# Swapping nanobody residues against orotate phosphoribosyltransferase

The target is orotate phosphoribosyltransferase from Euryarchaeota: MKELYDILFETKSIQIDTNNPFTFASGIKSPIYCDTRRLISYPKERKMILSGFLEKTSKLKIDCVIGVATGGVSWGAWLSDWLDVPFGYVRSSNKDYGKKQSIEGDIDVSKNILVIEDVVSTGGSIGRAINLLKQSSASSLNAFSIFSYQFSESLEMFQKLNVPFESLLTLEGLLEHSSDKIGDNKSEIQLWKKNHGSGEGND

The starting binder is a nanobody, numbered sequentially along its chain: DVQLVESGGGVVQPGGSLRLSCVASGYTFGTYVSGWYRQAPGKEREKVAHIYKYDFTTYADSAKGRFTISRDESKNTVYLQMNSLRPEDTAAYYCRAHNLRTGGDYWGQGTLVTVSS

The two are predicted to dock like this:
Amino acid sequence: MKELYDILFETKSIQIDTNNPFTFASGIKSPIYCDTRRLISYPKERKMILSGFLEKTSKLKIDCVIGVATGGVSWGAWLSDWLDVPFGYVRSSNKDYGKKQSIEGDIDVSKNILVIEDVVSTGGSIGRAINLLKQSSASSLNAFSIFSYQFSESLEMFQKLNVPFESLLTLEGLLEHSSDKIGDNKSEIQLWKKNHGSGEGND
Amino acid sequence: DVQLVESGGGVVQPGGSLRLSCVASGYTFGTYVSGWYRQAPGKEREKVAHIYKYDFTTYADSAKGRFTISRDESKNTVYLQMNSLRPEDTAAYYCRAHNLRTGGDYWGQGTLVTVSS
């Protein structure tokens, strides 16, 4: 696990700024920001991440993979190639007239689906993708991400959707395994997490 | 049905080398991850190495730089080359074949490696 968290630092996919916190689209202010878009350019490191996913999902039956656009598309494609299963993806809702959010690819929704995203914050995008799949009569869904902030909004959402969710890497895991990289910021990040992410298990 | 037979274990002095072999039958490589695991007395079974599609390999920290997993598809055999062996490498070594699609696991009966003077 430490090796996987170290990859986030080595690829500069984790940024820490306790003095000038990052503002997410949700309005949440965070001293830590995870951007896995850089990670896709590092073939060895992304294969290490993919192998970690396969270890975490080793007990699941997976018949197809659905990526959540845009961040989950590449990961979904690579994972489906290693699993030798069909791949599709869910586009974001499109404000262009005449386009609907849809499942792209030739996917049998009656089978066991793994839904993959790169980063989960509040869970808006992956939640919409899951709802679309359920509207298409999907009944066997598992959700995964590379990184989760473990915000209470996302945890509550997955519980309401009744879809199992796991993340390979988590904010709590980062604080546990990366103390040497986080340094003096750890206490402040832990306090922030306690105050803003204190909703874990609050359902 | 999938069967796995390990061989190549034995007694070796510290700093020595061994090569483990795992002959597989009942499947071909594809959606399977092949691997080596080990279990020392009184300890939990732990990963040593995996080999994935396209010969991508991963190792436990304890094995990195000393052990090499490989396979020969023509012989349906997975290997573990163990170099610079230490007393703490003493364990029963197990071959694993894991079906990534179904989640199914297959294990060999193990081969014993003892590193002592």
């Amino acid at each position: 696990m430490k090796e996987l968290y170290d990859i986030l630092f080595e690829t500069k996919s984790i940024q820490i700024d306790t003095n000038n916190p990052f503002t997410f689209a949700s309005g949440i202010k965070s001293p830590i920001y995870c951007d896995t878009r850089r990670l896709i350019s590092y073939p060895k490191e992304r294969k290490m991440i993919l192998s970690g996913f396969l270890e975490k999902t080793s007990k699941l039956k997976i018949d197809c993979v659905i990526g959540v656009a845009t961040g989950g598309v590449s990961w979904g494609a690579w994972l489906s190639d290693w699993l030798d299963v069909p791949f599709g993806y869910v586009r974001s809702s499109n404000k262009d007239y005449g386009k609907k959010q849809s499942i792209e690819g030739d996917i049998d929704v009656s089978k066991n689906i793994l839904v993959i995203e790169d980063v989960v914050s509040t869970g808006g995008s992956i939640g919409r993708a899951i709802n679309l799949l359920k509207q298409s009569s999907a009944s066997s869904l598992n959700a995964f991400s590379i990184f989760s902030y473990q915000f209470s909004e996302s945890l509550e959402m997955f519980q309401k959707l009744n879809v199992p969710f796991e993340s390979l890497l988590t904010l709590e895991g980062l604080l546990e395994h990366s103390s040497d990289k986080i340094g003096d910021n750890k206490s402040e990040i832990q306090l922030w997490k306690k105050n803003h992410g204190s909703g874990e298990g609050n359902d | 049905d999938v069967q796995l037979v390990e061989s190549g274990g034995g007694v070796v002095q510290p700093g020595g080398s061994l090569r483990l072999s795992c002959v597989a039958s009942g499947y071909t490589f594809g959606t399977y991850v092949s691997g080596w695991y080990r279990q020392a007395p009184g300890k939990e079974r732990e990963k040593v190495a995996h080999i994935y599609k396209y010969d991508f390999t991963t190792y436990a920290d304890s094995a990195k730089g000393r052990f090499t997993i490989s396979r020969d598809e023509s012989k349906n055999t997975v290997y573990l080359q163990m170099n610079s062996l230490r007393p703490e490498d003493t364990a029963a070594y197990y071959c694993r074949a894991h079906n990534l699609r179904t989640g199914g696991d297959y294990w060999g009966q193990g081969t014993l490696v003892t590193v002592s003077s």

Every structure and outcome here is a computed prediction, with no laboratory measurement behind it.

## 1. What does Y54Q do in the binder's CDR2?

This swap is predicted to diminish binding, so the starting design remains the baseline. Tyr54 lies against target Asp81 and hydrogen-bonds to it, whereas glutamine finds no lasting partner, suggesting that the ring matters. Binder Lys53 gains a salt bridge to Asp81, but CDR3 loses hydrogen bonds to the backbone of target Ser58 and Ile62.

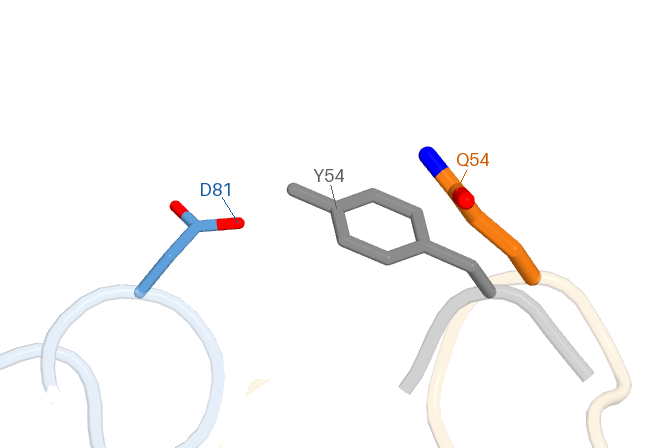
Y54Q is shown beside target Asp81, with the old side chain gray, the new one orange and target residues blue. Only one of the repeated predictions is pictured each time, with dashes for its possible hydrogen bonds; a bond that most other predictions lack is treated as absent in the text.

## 2. How do T28I in CDR1 and L100G in CDR3 fare together?

The modelled interface improves, and both swaps enter the baseline. Neither threonine nor isoleucine at binder position 28 makes steady contact. Leu100 rests on target Leu54 and Leu83, while glycine only grazes Thr57, Ser58, Leu60, Ile62 and Leu83. Binder Thr31 also gains contact with Leu83. Glycine may let the loop settle more comfortably, though neither swap can be credited separately.

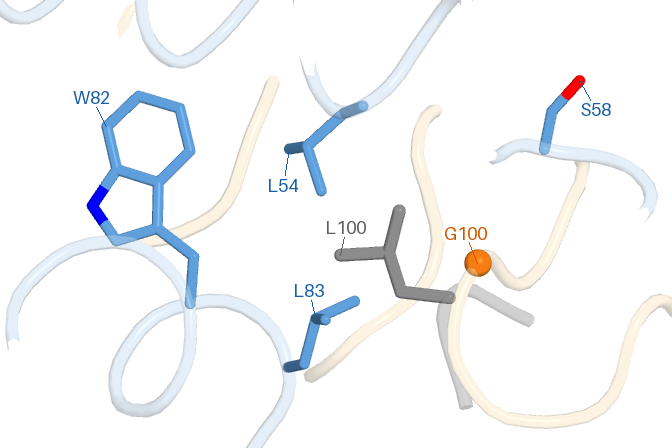
L100G is shown with target Leu54, Ser58, Trp82 and Leu83.

## 3. What follows from H50N in CDR2 with R101Y in CDR3?

The candidate ranks far worse and is dropped. Asn50 keeps the histidine's hydrogen bond to target Glu55 but loses its packing there. Tyr101 still touches target Val85, yet lacks the backbone-to-backbone hydrogen bond that Arg101 makes with target Ile62. Either loss could contribute.

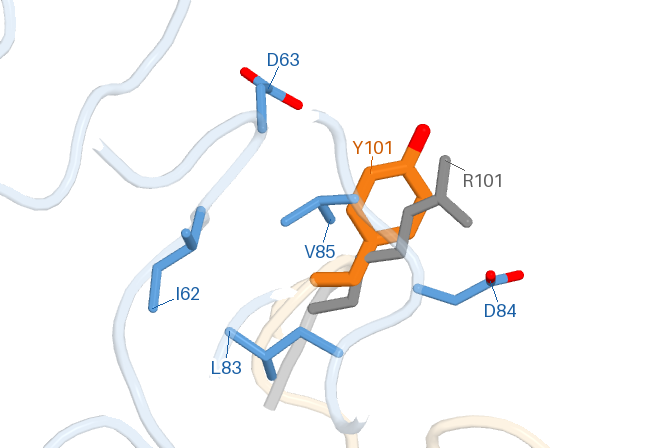
R101Y is shown with target Ile62, Asp63, Leu83, Asp84 and Val85.

## 4. What happens with K53D in CDR2 and G100E in CDR3?

The pair is predicted to destabilize the complex severely, and the baseline stands. Binder Lys53 ordinarily hydrogen-bonds to the backbone of target Asp81 and leans on Trp82, while Gly100 skims the surface. The candidate cannot be placed reliably, so its contacts are unknown. Repulsion between the new acids and target Asp81 or Glu55 is one plausible cause.

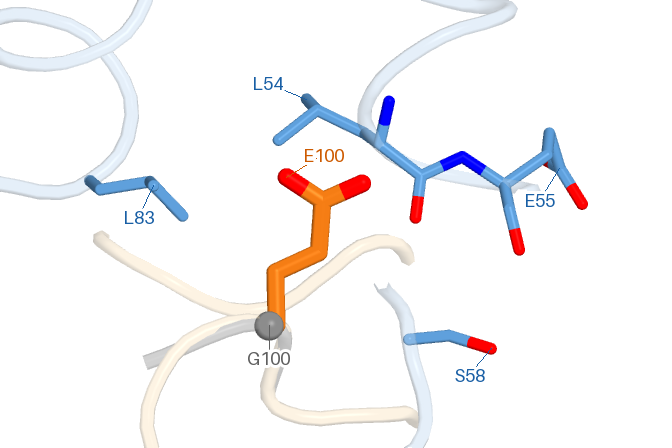
G100E, overlaid on the baseline pose, is shown with target Leu54, Glu55, Ser58 and Leu83.

## 5. How does K53R in CDR2 combine with G103Q in CDR3?

The result is expected to be a much weaker binder and is set aside. Arg53 keeps contact with target Trp82 and forms a salt bridge with Asp84, but gives up the hydrogen bond to the Asp81 backbone. Gln103 rests on target Lys61, where glycine only brushed Ser58 and Leu60. Binder Thr31 also leaves target Leu83, and Arg101 loses its bond to target Ile62. The new contacts apparently do not repay these losses.

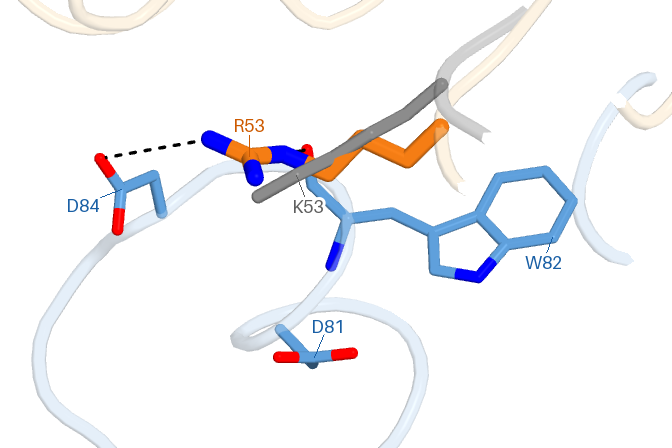
K53R is shown with target Asp81, Trp82 and Asp84.

## 6. What comes of Y54I in CDR2 plus G103N in CDR3?

The modelled interface deteriorates sharply, and neither swap is kept. No dependable binding position emerges. In the baseline, Tyr54 touches target Asp81 and Trp82 and hydrogen-bonds to Asp81, a bond that isoleucine's side chain cannot make. That fits the glutamine result, although replacing flexible Gly103 may also contribute.

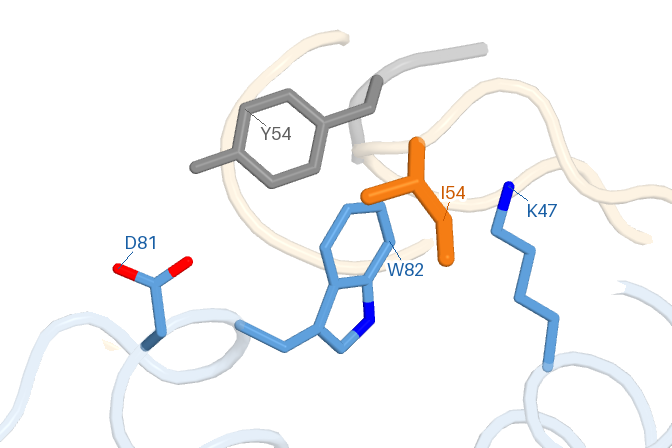
Y54I is shown with target Lys47, Asp81 and Trp82.

## 7. What does K53N do on its own?

It is predicted to diminish binding greatly, leaving the baseline unchanged. Asparagine still meets target Trp82 but makes no hydrogen bond to the Asp81 backbone. Elsewhere, binder Gly100 gains a backbone bond to target Ile62 and Arg101 a salt bridge to target Asp84, without rescuing the candidate. Since arginine also misses the Asp81 bond, lysine's particular reach and charged tip seem to suit this spot.

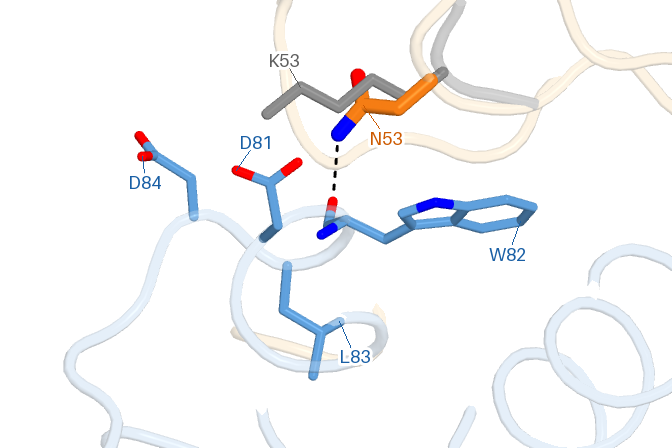
K53N is shown with target Asp81, Trp82, Leu83 and Asp84.

## 8. How does the binder respond to F56L in CDR2 and R101L in CDR3?

It ranks far worse, so both swaps are discarded. Binder Phe56 covers target Lys47 and Met48, and Arg101 engages target Ile62 and Val85. With the two leucines, the placement is too uncertain to read. Removing a broad ring or a long, charged side chain could each be responsible.

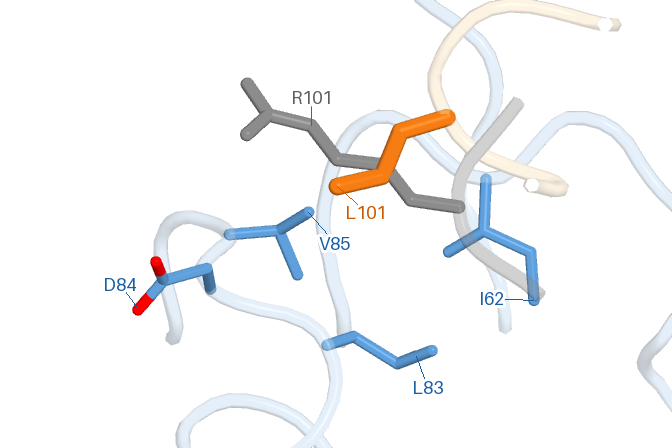
R101L is shown with target Ile62, Leu83, Asp84 and Val85.

## 9. What about R101M and G103N, both in CDR3?

Binding is predicted to diminish, and the baseline holds. Met101 preserves contact with target Val85 but not the backbone bond to Ile62, while Asn103 reaches target Lys61. In CDR1, Tyr32 now meets target Leu54 and Leu83, as Thr31 withdraws from Leu83 and Asp84. Methionine may imitate arginine's long stem without holding the loop in the same way.

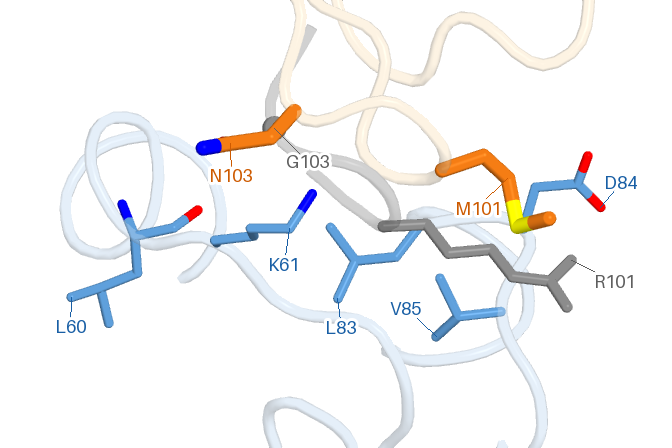
R101M and G103N are shown with target Leu60, Lys61, Leu83, Asp84 and Val85, the old binder overlaid on the new pose.

## 10. What is the effect of G100T in CDR3?

This candidate is expected to be a weaker binder and is not adopted. Threonine gains contact with target Leu54, but neighbouring binder Arg101 loses its backbone bond to target Ile62. Together with the leucine and glutamate results, this suggests that room or flexibility at position 100 is worth more than side-chain packing.

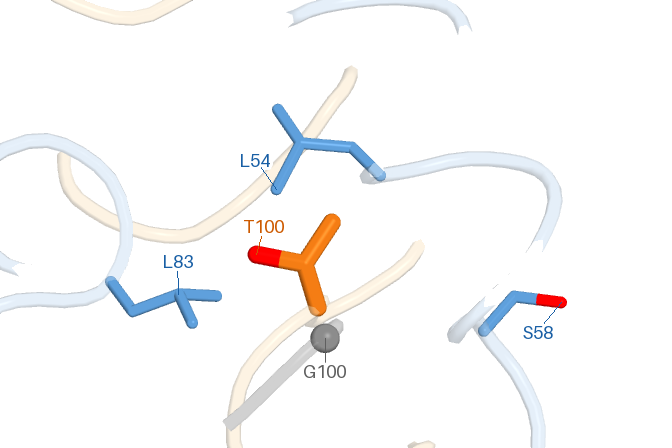
G100T is shown with target Leu54, Ser58 and Leu83.

## 11. Where does R101W take the design?

The modelled interface deteriorates markedly, so Arg101 stays. Tryptophan makes only glancing contact with target Lys61 and Leu83, losing both the Ile62 bond and the Val85 packing. Although any residue here has the backbone atoms for that bond, the side chain probably influences whether they line up.

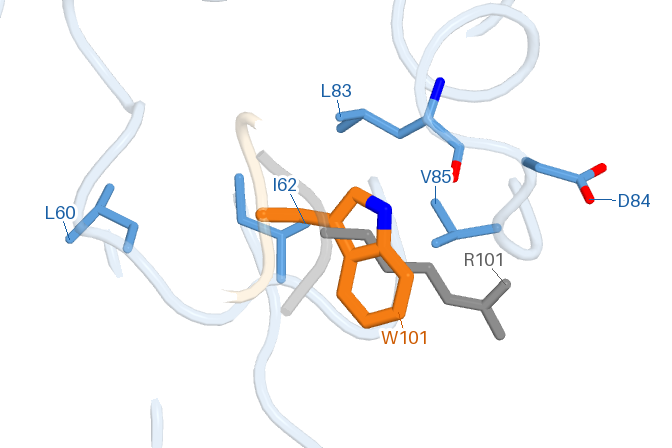
R101W is shown with target Leu60, Ile62, Leu83, Asp84 and Val85.

## 12. What do H50M and T58Y do together in CDR2?

They are predicted to destabilize the complex greatly and are not carried forward. Binder His50 hydrogen-bonds to target Glu55, and binder Thr58 sits against target Met48. The candidate has no trustworthy placement. Methionine is a poor partner for a carboxylate and tyrosine may crowd Met48, but the two effects cannot be separated.

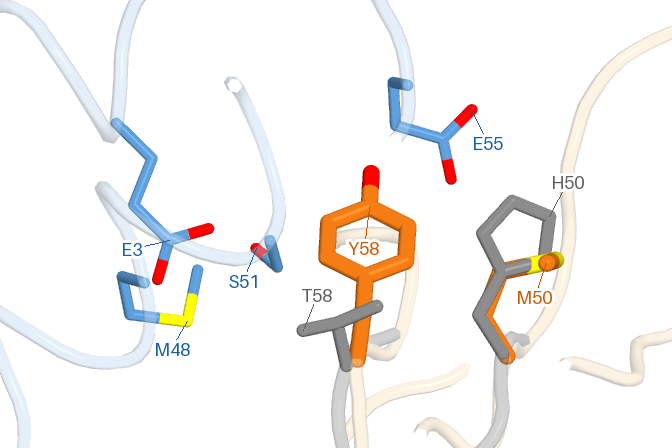
T58Y and H50M, overlaid on the baseline pose, are shown with target Glu3, Met48, Ser51 and Glu55.

## 13. How does Y52I play out in CDR2?

The candidate ranks far worse, and the baseline is retained. Tyr52 touches target Ser51, Leu54 and Trp82 and hydrogen-bonds to Glu55, linking two helices. With isoleucine, the binder finds no convincing position. A short, branched hydrocarbon probably cannot replace both the ring's coverage and its hydroxyl.

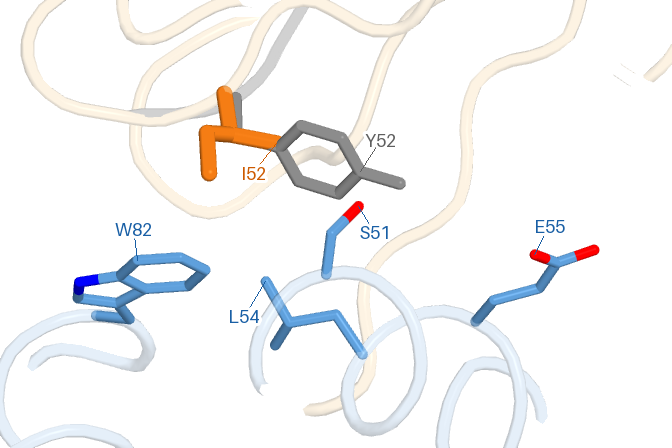
Y52I is shown with target Ser51, Leu54, Glu55 and Trp82.

## 14. What does R101Y do when His50 is left in place?

It is expected to make a much weaker binder and is rejected. Arginine's contacts with target Ile62 and Val85 give way to a pose too uncertain to interpret. R101Y alone thus suffices for a large predicted loss, leaving the effect of H50N in candidate 3 unresolved.

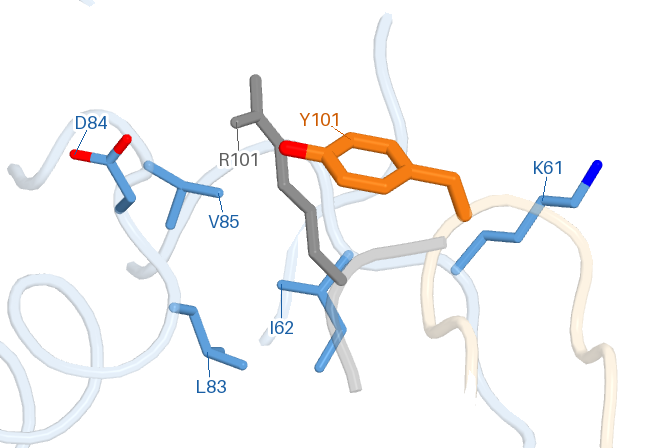
R101Y, overlaid on the baseline pose, is shown with target Lys61, Ile62, Leu83, Asp84 and Val85.

## 15. What changes with H98F in CDR3?

The swap is predicted to boost binding and joins the baseline. His98 touches target Ser58, whereas phenylalanine lies against both Glu55 and Ser58. Binder Gly100 also gains a backbone bond to target Ile62, and Arg101 a salt bridge to target Asp84. Those two contacts also appeared with K53N, so they guarantee nothing. Here the larger, nonpolar ring may seat CDR3 better while Lys53 keeps its hold.

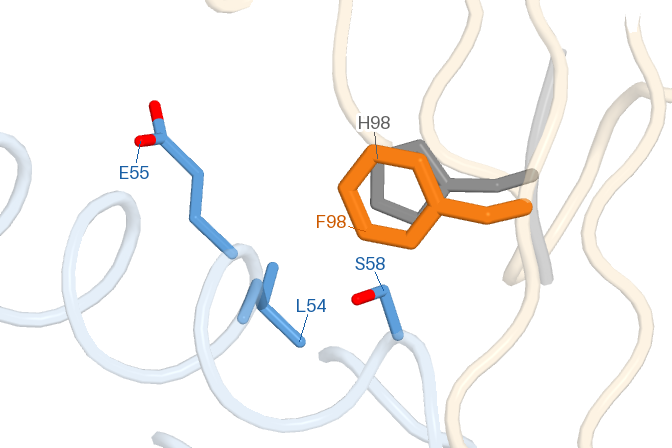
H98F is shown with target Leu54, Glu55 and Ser58.

## 16. How does R101E fare in this setting?

The modelled interface deteriorates steeply, so the swap is dropped. Arg101 now hydrogen-bonds to the backbones of target Ile62 and Asp84, forms a salt bridge with Asp84 and rests on Val85. Glutamate yields no reliable pose, plausibly because it turns attraction to Asp84 into repulsion.

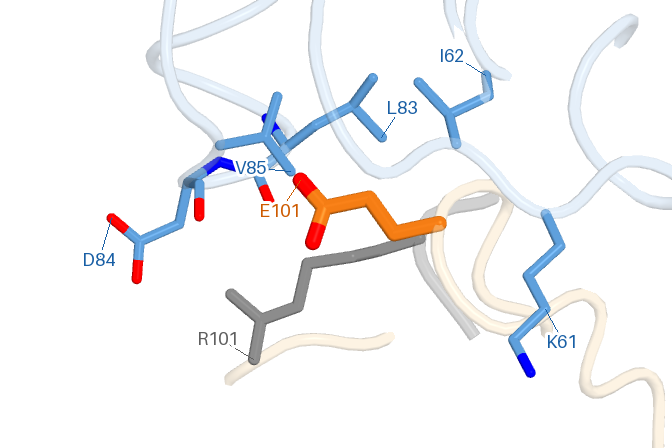
R101E, overlaid on the baseline pose, is shown with target Lys61, Ile62, Leu83, Asp84 and Val85.

## What does this target want from a binder?

The best design is candidate 15, carrying T28I, H98F and L100G. It ranks far better than the start, although its predicted interface is only moderately confident.

Its sequence is: DVQLVESGGGVVQPGGSLRLSCVASGYIFGTYVSGWYRQAPGKEREKVAHIYKYDFTTYADSAKGRFTISRDESKNTVYLQMNSLRPEDTAAYYCRAFNGRTGGDYWGQGTLVTVSS

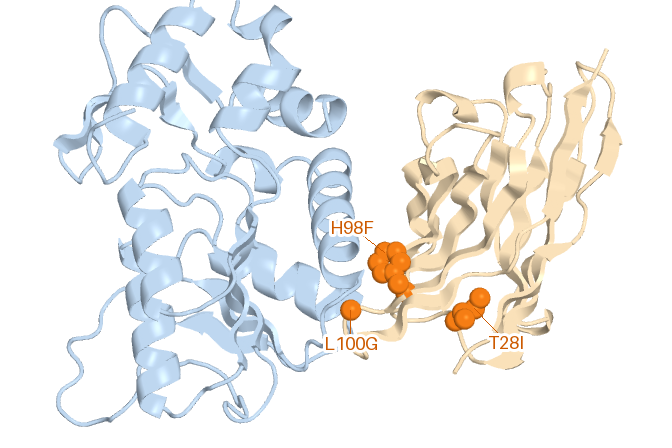
The whole final complex is shown with the target pale blue, the binder pale orange and the side chains that differ from the start as orange spheres.

In CDR2, the predictions favor tyrosines that combine packing with hydrogen bonding: Tyr52 spanning target Leu54, Glu55 and Trp82, and Tyr54 at target Asp81 and Trp82. Between them, Lys53 reaches the Asp81 backbone. Binder His50 pairs with target Glu55, and Phe56 and Thr58 cover target Met48, though these three were changed only alongside other swaps. The framework adds untested salt bridges, from binder Lys47 to target Glu55 and from binder Lys64 to target Glu3.

In CDR3, the predictions favor a nonpolar ring at 98 against target Glu55 and Ser58, glycine at 100 beside the target Ile62 backbone, and arginine at 101 engaging target Ile62, Asp84 and Val85. They disfavor replacing either tyrosine, Lys53 or Arg101, adding a side chain at 100, or bringing acids toward the target's acidic residues. Larger residues at 103 reach target Lys61 but appear only in candidates that rank worse, so an extra contact seems useful only when the existing hydrogen bonds survive.